# Fitting a nanobody to a bacterial cupin

Target, a cupin from Pseudomonadota (possibly just one domain): MAQPKARPVDALLRRSDIDGLEPVRHVHQHNANAIRLTRSLSNLTGLETLGVHLVTLTQGHFSTEYHRHHEDEEFIYILSGCGLARIGEHQHDVAPGDFMGFNTRSEAHSLYNPNPEDLIYLMGGTRCAIDICDYPDLDLRQFRVHGDRTAVQRKYLTGANPLTDRADPIPEFEQKPNE

Starting binder, a 126-residue nanobody: EVQLQASGGGLVQAGGSLRLSCAASGRIPWSSIMAWFRQAPGKEREFVTAIMWGFGITSYTDSVKGRFTISRDNAKNTVYLEMNSLKPEDTAVYYCATGRLSGSPDPSNPDNYDYWGQGTQVTVSS

Predicted structure:
Amino acid sequence: MAQPKARPVDALLRRSDIDGLEPVRHVHQHNANAIRLTRSLSNLTGLETLGVHLVTLTQGHFSTEYHRHHEDEEFIYILSGCGLARIGEHQHDVAPGDFMGFNTRSEAHSLYNPNPEDLIYLMGGTRCAIDICDYPDLDLRQFRVHGDRTAVQRKYLTGANPLTDRADPIPEFEQKPNE
Amino acid sequence: EVQLQASGGGLVQAGGSLRLSCAASGRIPWSSIMAWFRQAPGKEREFVTAIMWGFGITSYTDSVKGRFTISRDNAKNTVYLEMNSLKPEDTAVYYCATGRLSGSPDPSNPDNYDYWGQGTQVTVSS
């Protein structure tokens, strides 16, 4: 018997259909104050290698624990409301129309809504089969292998590079001019 | 493993001012919350004010709003409490405390704080 085939899905979601979705409340496994109200757009349109979500953060909540990915790339586009982004050792005010992109060498990041108005953003990223996610404030490294999540404290690892808020500097040979 | 040393207390007349300091023994992590609590004789320890170490966002109990100001100095790993317009009702031992924001978000709940200083006495005479 062949593997189950993906069901046909509509490629277009109308705003009215999205607004009618019941958001899923998600509490981050490593931060009880990271609480998102999430509508998955990628699952409804059948995207397999990209995750794309419409997210609402209510007052006093983080998007995630402060983290970085070694394999997955992420983006955030602010749709409404204002908040604070922590990117490495710096904080940034964010407002509608702002875009943040995080590649595999980007500093750790998180988003926080201190304001009474909801912070609403589109977020997305790749869904690599294998990824490593570092949580620098917790000194924790998490491994995701085909959906299986395990984690270890940094003190039990050996290696050349310590866990940091920043990615390692890009080697000079990788800093070629754009052509 | 963080040690907190509170200082700056004393005797002051009503309407006066004091500045309390709370120095940490090492680097305070970015995701920390720092708070002041106080305890008057025969009463439970009560929340006064807190600051999110990284973002600098503050909160205050109602009875001190407009009179007390919390601030921090990242380079010195120190939190300050500027107390103005002091009242006899402010008489208490003032404690500083620290905990992590990755837990419960309620700054007024003392159970959210892992490390406590020994306290400094503030006495406001009428």
């Amino acid at each position: 018997m062949a593997q189950p085939k993906a069901r046909p899905v509509d490629a277009l979601l109308r705003r009215s259909d999205i607004d009618g979705l019941e958001p899923v409340r998600h509490v981050h496994q490593h931060n009880a104050n990271a609480i998102r109200l999430t509508r998955s757009l990628s699952n409804l349109t059948g995207l397999e290698t990209l995750g794309v979500h419409l997210v609402t953060l209510t007052q006093g909540h983080f998007s995630t624990e402060y983290h970085r990915h070694h394999e997955d790339e992420e983006f955030i586009y602010i749709l409404s409301g204002c908040g604070l982004a922590r990117i490495g050792e710096h904080q940034h005010d964010v407002a509608p129309g702002d875009f943040m992109g995080f590649n595999t060498r980007s500093e750790a990041h998180s988003l926080y809504n201190p304001n009474p108005e909801d912070l609403i953003y589109l977020m997305g990223g790749t869904r690599c089969a294998i990824d490593i996610c570092d949580y620098p404030d917790l000194d924790l490294r998490q491994f995701r292998v085909h959906g299986d999540r395990t984690a270890v404290q940094r003190k039990y690892l050996t290696g050349a590079n310590p866990l940091t808020d920043r990615a390692d500097p890009i080697p000079e040979f990788e800093q070629k001019p754009n052509e | 493993e963080v040690q907190l040393q509170a200082s700056g207390g004393g005797l002051v007349q009503a309407g006066g001012s004091l500045r309390l300091s709370c120095a940490a023994s090492g680097r305070i992590p970015w995701s920390s919350i720092m708070a002041w609590f106080r305890q008057a004789p025969g009463k439970e320890r009560e929340f006064v004010t807190a600051i999110m170490w990284g973002f600098g966002i503050t909160s205050y109990t109602d009875s001190v709003k407009g009179r007390f100001t919390i601030s921090r100095d990242n380079a010195k790993n120190t939190v300050y409490l500027e107390m103005n317009s002091l009242k006899p009702e402010d008489t208490a031992v003032y404690y500083c405390a620290t905990g992590r924001l990755s837990g419960s978000p309620d700054p007024s709940n003392p159970d959210n704080y892992d490390y406590w200083g020994q306290g400094t006495q503030v006495t406001v005479s009428s």

The target site combines strands bearing L84, R86, Q91 and Y112, loops bearing H30 to N33, H61, F62, E65 and P114, and helical D137 and L138. All structures and binding effects here come from computation, not experiment.

Numbering is sequential along each chain rather than by an antibody scheme. Every edit is in the binder, and the parent sequence is the best design so far.

## Mutant 1

Problem: What follows from S to N at position 32 (CDR1) and M to L at 52 (CDR2)?

Solution: The mutant is predicted to bind better and becomes the parent sequence. Position 32 makes no lasting contact either way. L52 keeps methionine's contact with target Y112 and adds F62, so branched leucine may suit these rings. The binder also gains a CDR1 grip on target D137: an R27 salt bridge, a P29 contact and a W30 backbone hydrogen bond. Its I57 leaves target Y112, and its P105 leaves N33. Neither edit can be credited alone.

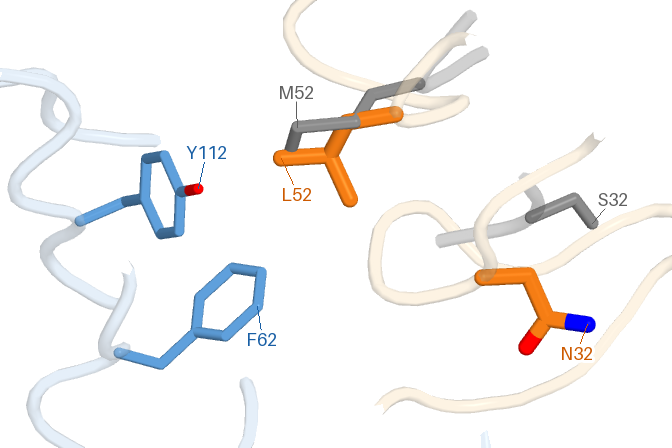
M52L and S32N with target F62 and Y112; old side chains are gray, new ones orange and target residues blue. Here and below, any dashes link polar atoms that lie close in one sampled model; the text counts only contacts that most of the models share.

## Mutant 2

Problem: How does CDR3 take G to R at position 103 and P to V at 105?

Solution: The predicted loss is large. G103 grazes target A32, N33, I35 and H61, whereas arginine finds no steady partner. Valine trades proline's contacts with target G60 and H61 for N33. Neighbouring binder residues gain contacts, but the D137 grip goes. Glycine and proline may help shape this loop.

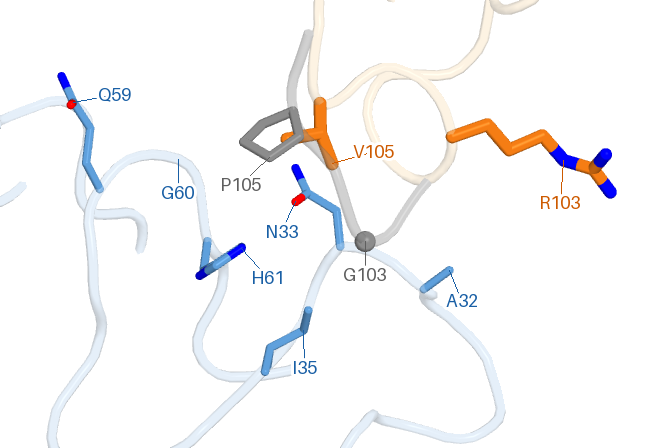
P105V and G103R near target A32, N33, G60 and H61.

## Mutant 3

Problem: What about P to K at position 29 (CDR1) and I to D at 57 (CDR2)?

Solution: This mutant is predicted to bind far worse and has no reliable placement on the target. In the parent sequence, P29 touches target D137, and I57 lies against L84 and P114. Aspartate plausibly suits that nonpolar patch poorly, though the lysine may share the blame.

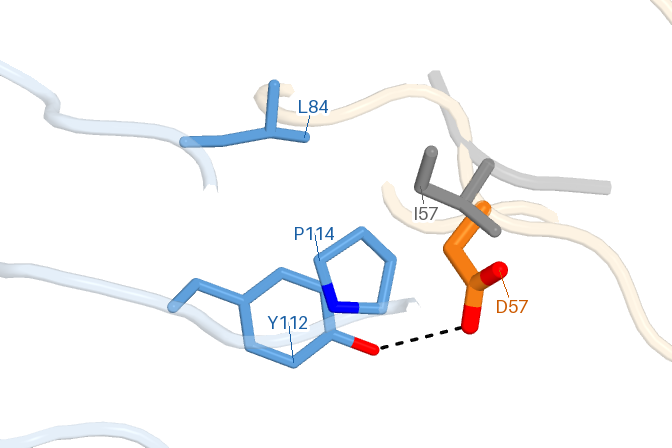
I57D beside target L84, Y112 and P114.

## Mutant 4

Problem: What happens with W to T at position 30 (CDR1) and L to T at 101 (CDR3)?

Solution: A large predicted loss results, with the binding geometry uncertain. W30 normally rests against target R86 and Q91, and L101 against N33. Threonine probably offers too little surface to replace a broad indole ring.

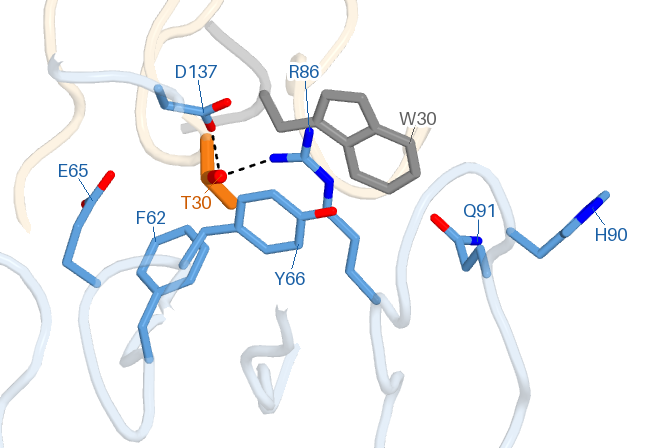
W30T with target R86, Q91 and D137.

## Mutant 5

Problem: How does W to S at position 30 fare with R to T at 100 (CDR3)?

Solution: It is predicted to bind much worse, and no dependable complex emerges. Besides losing the indole, the binder gives up R100, which forms a salt bridge with target E65 and a hydrogen bond to the H30 backbone. Short, neutral threonine cannot make that bridge.

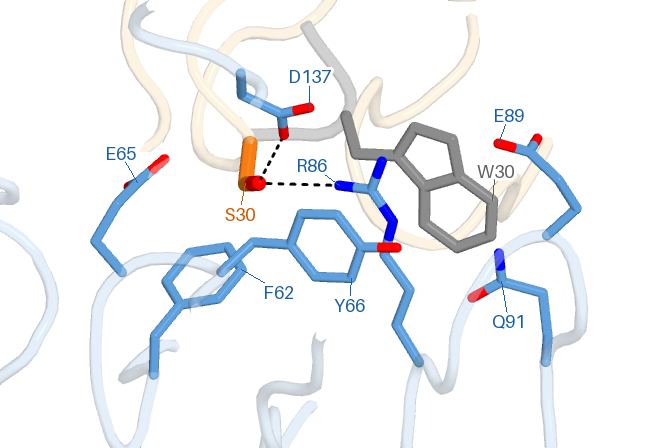
W30S with target R86, Q91 and D137.

## Mutant 6

Problem: What comes of S to E at position 31 (CDR1) and L to F at 101?

Solution: Predicted binding is far worse. Serine touches target F62, while glutamate sits against the like-charged D137, and the CDR1 grip is lost. F101 keeps target N33 and adds F62 and Y112, but the extra aromatic contact does not rescue the pair.

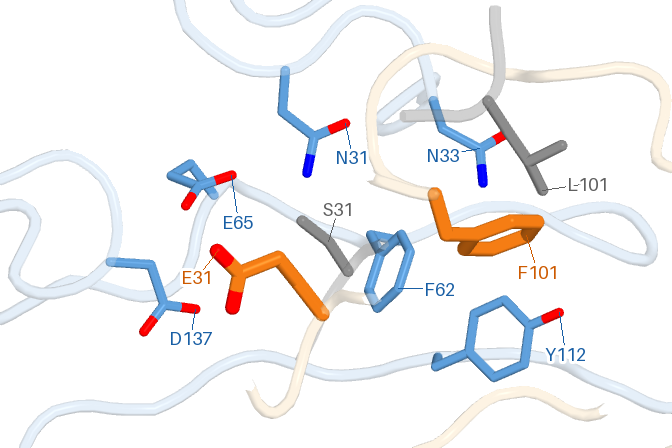
S31E and L101F among target N33, F62, Y112 and D137.

## Mutant 7

Problem: What is the effect of F to Y at position 55 (CDR2) and R to K at 100?

Solution: These conservative edits bring a large predicted loss and leave the pose uncertain. F55 nestles among target F62, L84, A85, R86, Q91 and Y112, where an added hydroxyl may not fit. Lysine keeps the charge but lacks the forked guanidinium that may let R100 engage target E65 and H30 together.

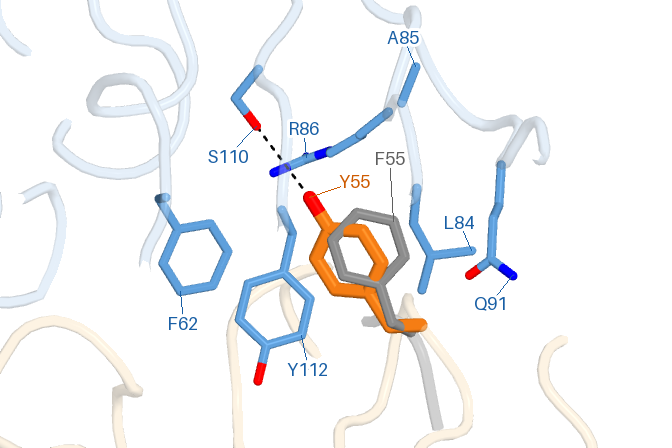
F55Y among target F62, L84, R86 and Y112.

## Mutant 8

Problem: How do I to V at position 57 and P to T at 105 compare with the parent sequence?

Solution: The mutant is predicted to bind worse. Valine, one carbon shorter, keeps target P114 but loses L84. Threonine retains proline's contacts with target G60 and H61. The D137 grip also disappears, which these local changes do not readily explain.

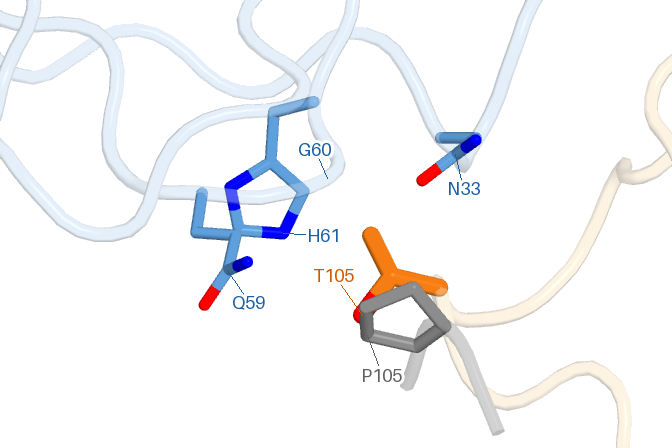
P105T beside target G60 and H61.

## Mutant 9

Problem: In CDR3, what do S to L at position 102 and G to M at 103 do?

Solution: They give a large predicted loss, with no trustworthy pose. Both original residues brush target A32 and N33. Since arginine at 103 also accompanies a loss, this stretch may have little room for bulk.

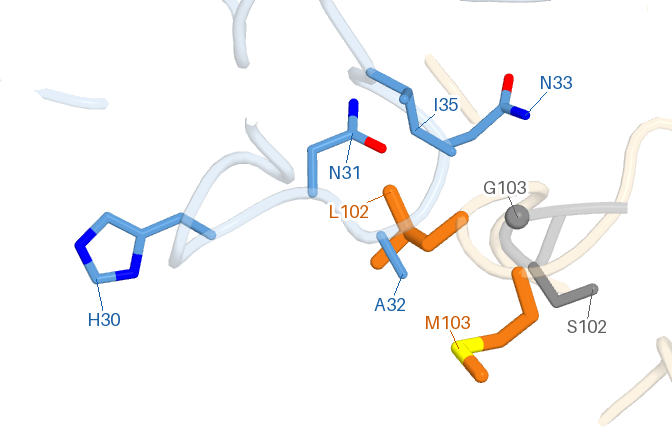
S102L and G103M laid onto the parent sequence's pose, near target A32, N33 and I35.

## Mutant 10

Problem: What results from S to G at position 31 and F to L at 55?

Solution: The binder is predicted to bind far worse, and its placement is unresolved. Both original side chains touch target F62. Glycine removes one altogether, and leucine probably cannot fill the space of the phenyl ring.

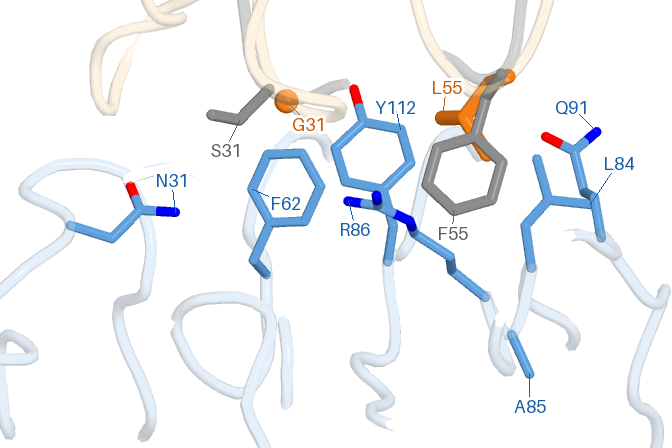
F55L and S31G with target F62, L84 and Y112.

## Mutant 11

Problem: What if S goes to H at position 31 and L returns to M at 52?

Solution: The outcome is a large predicted loss. Histidine swaps serine's contact with target F62 for a hydrogen bond to D137, and methionine keeps only Y112. The CDR1 grip vanishes, suggesting that the new bond is a poor substitute.

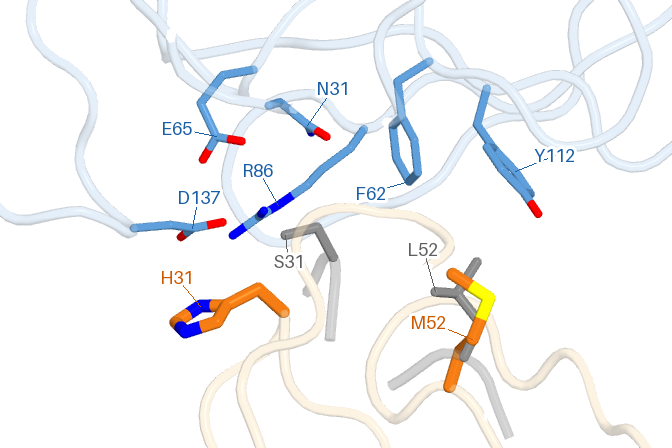
S31H and L52M near target F62, Y112 and D137.

## Mutant 12

Problem: How does CDR2 respond to L to F at position 52 and F to Y at 55?

Solution: Predicted binding is much worse, without a credible pose. Both positions normally meet target F62 and Y112, so enlarging them may crowd that surface. Tyrosine at 55 again accompanies a loss, though never in isolation.

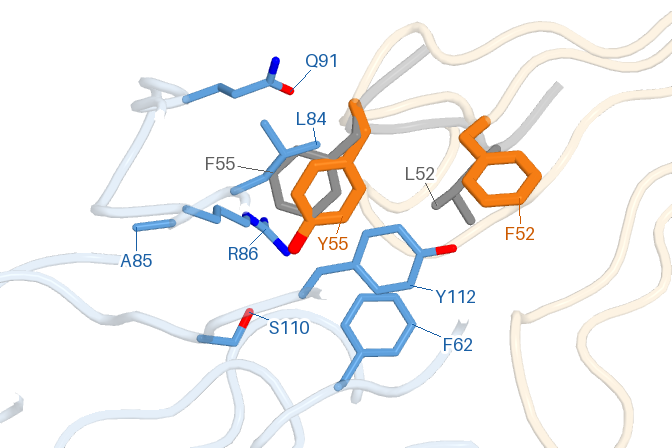
F55Y and L52F with target F62, L84 and Y112.

## Mutant 13

Problem: What follows from R to S at position 27 (CDR1) and F to L at 55?

Solution: This mutant is predicted to bind far worse, with its orientation in doubt. Serine removes a like charge near target R86 but forfeits the salt bridge to D137. Leucine again replaces the well-enclosed ring, so either edit could be responsible.

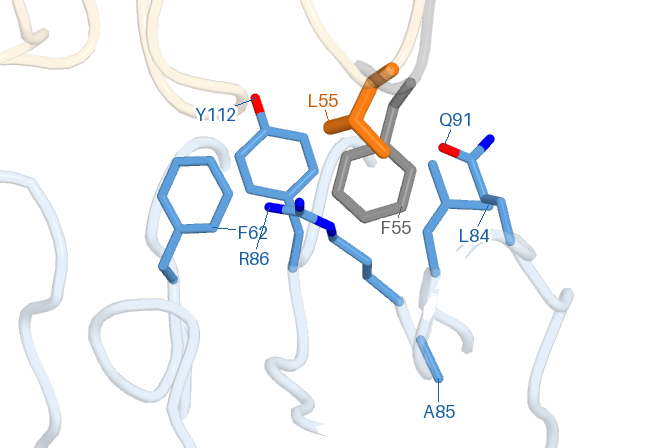
F55L among target F62, L84, R86 and Y112.

## Mutant 14

Problem: What about P to L at position 29 and G to L at 99 (CDR3)?

Solution: There is a predicted gain, and this becomes the parent sequence. L29 keeps proline's contact with target D137 and reaches L138, a natural hydrophobic partner. Position 99 has no steady contact before or after, but may influence loop shape: binder G103 now makes backbone hydrogen bonds to target A32 and N33. Binder I57 regains target Y112, while the W30 bond to D137 and the L52 contact with F62 lapse. The edits' separate contributions are unknown.

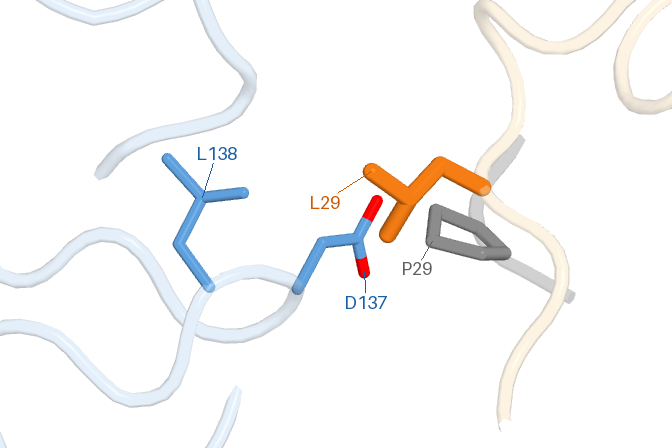
P29L beside target D137 and L138.

## Mutant 15

Problem: What happens with S to D at position 31 and S to A at 104 (CDR3)?

Solution: The mutant is predicted to bind much worse. Aspartate still touches target F62 but brings negative charge near E65. Alanine lacks the hydroxyl for serine's hydrogen bond to target H61. Binder L29 also loses target L138, and R100 loses its bond to H30.

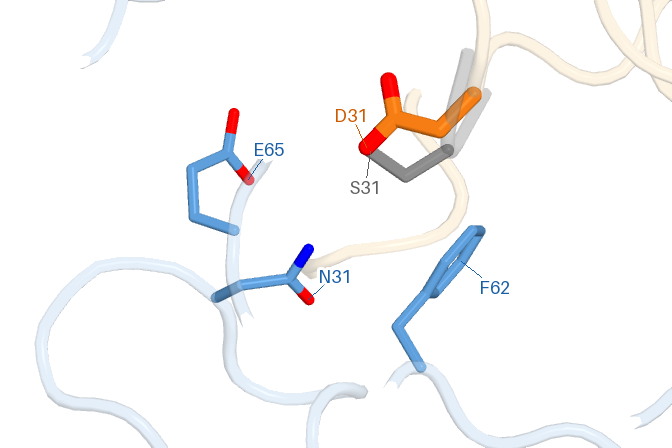
S31D near target F62 and E65.

## What the target wants

Mutant 14 is the best overall: EVQLQASGGGLVQAGGSLRLSCAASGRILWSNIMAWFRQAPGKEREFVTAILWGFGITSYTDSVKGRFTISRDNAKNTVYLEMNSLKPEDTAVYYCATLRLSGSPDPSNPDNYDYWGQGTQVTVSS

It carries L29, N32, L52 and L99, has a confidently modelled interface and is predicted to bind far better than the start.

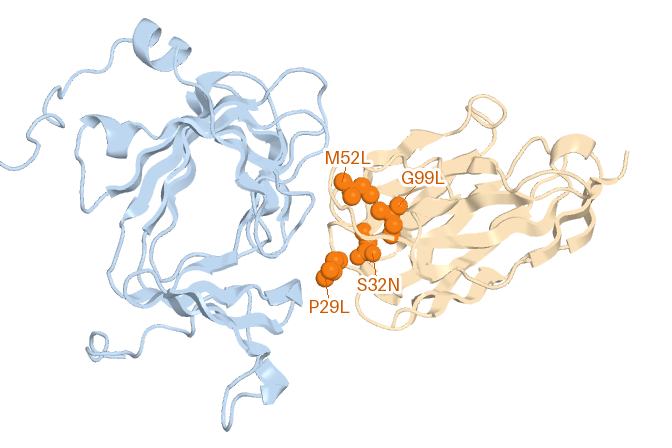
The final complex, target pale blue and binder pale orange, with side chains that differ from the start as orange spheres.

Because edits come in pairs, preferences at single positions are inferences. The predictions favor a hydrophobic CDR2, with F55 among target F62, L84, R86 and Y112, flanked by L52 and I57. In CDR1, they favor W30 against target R86, L29 reaching L138 and serine at 31 beside F62. Arginines at 27 and 100 pair with target D137 and E65, respectively. In CDR3, L101 meets target N33, while small G103 and S104 supply hydrogen bonds to the target's loops.

The predictions argue against acids at 31 or 57, bulk at 102 and 103, and small polar replacements for W30, R27 or R100. Even conservative swaps at 55, 57 and 100 accompany predicted losses.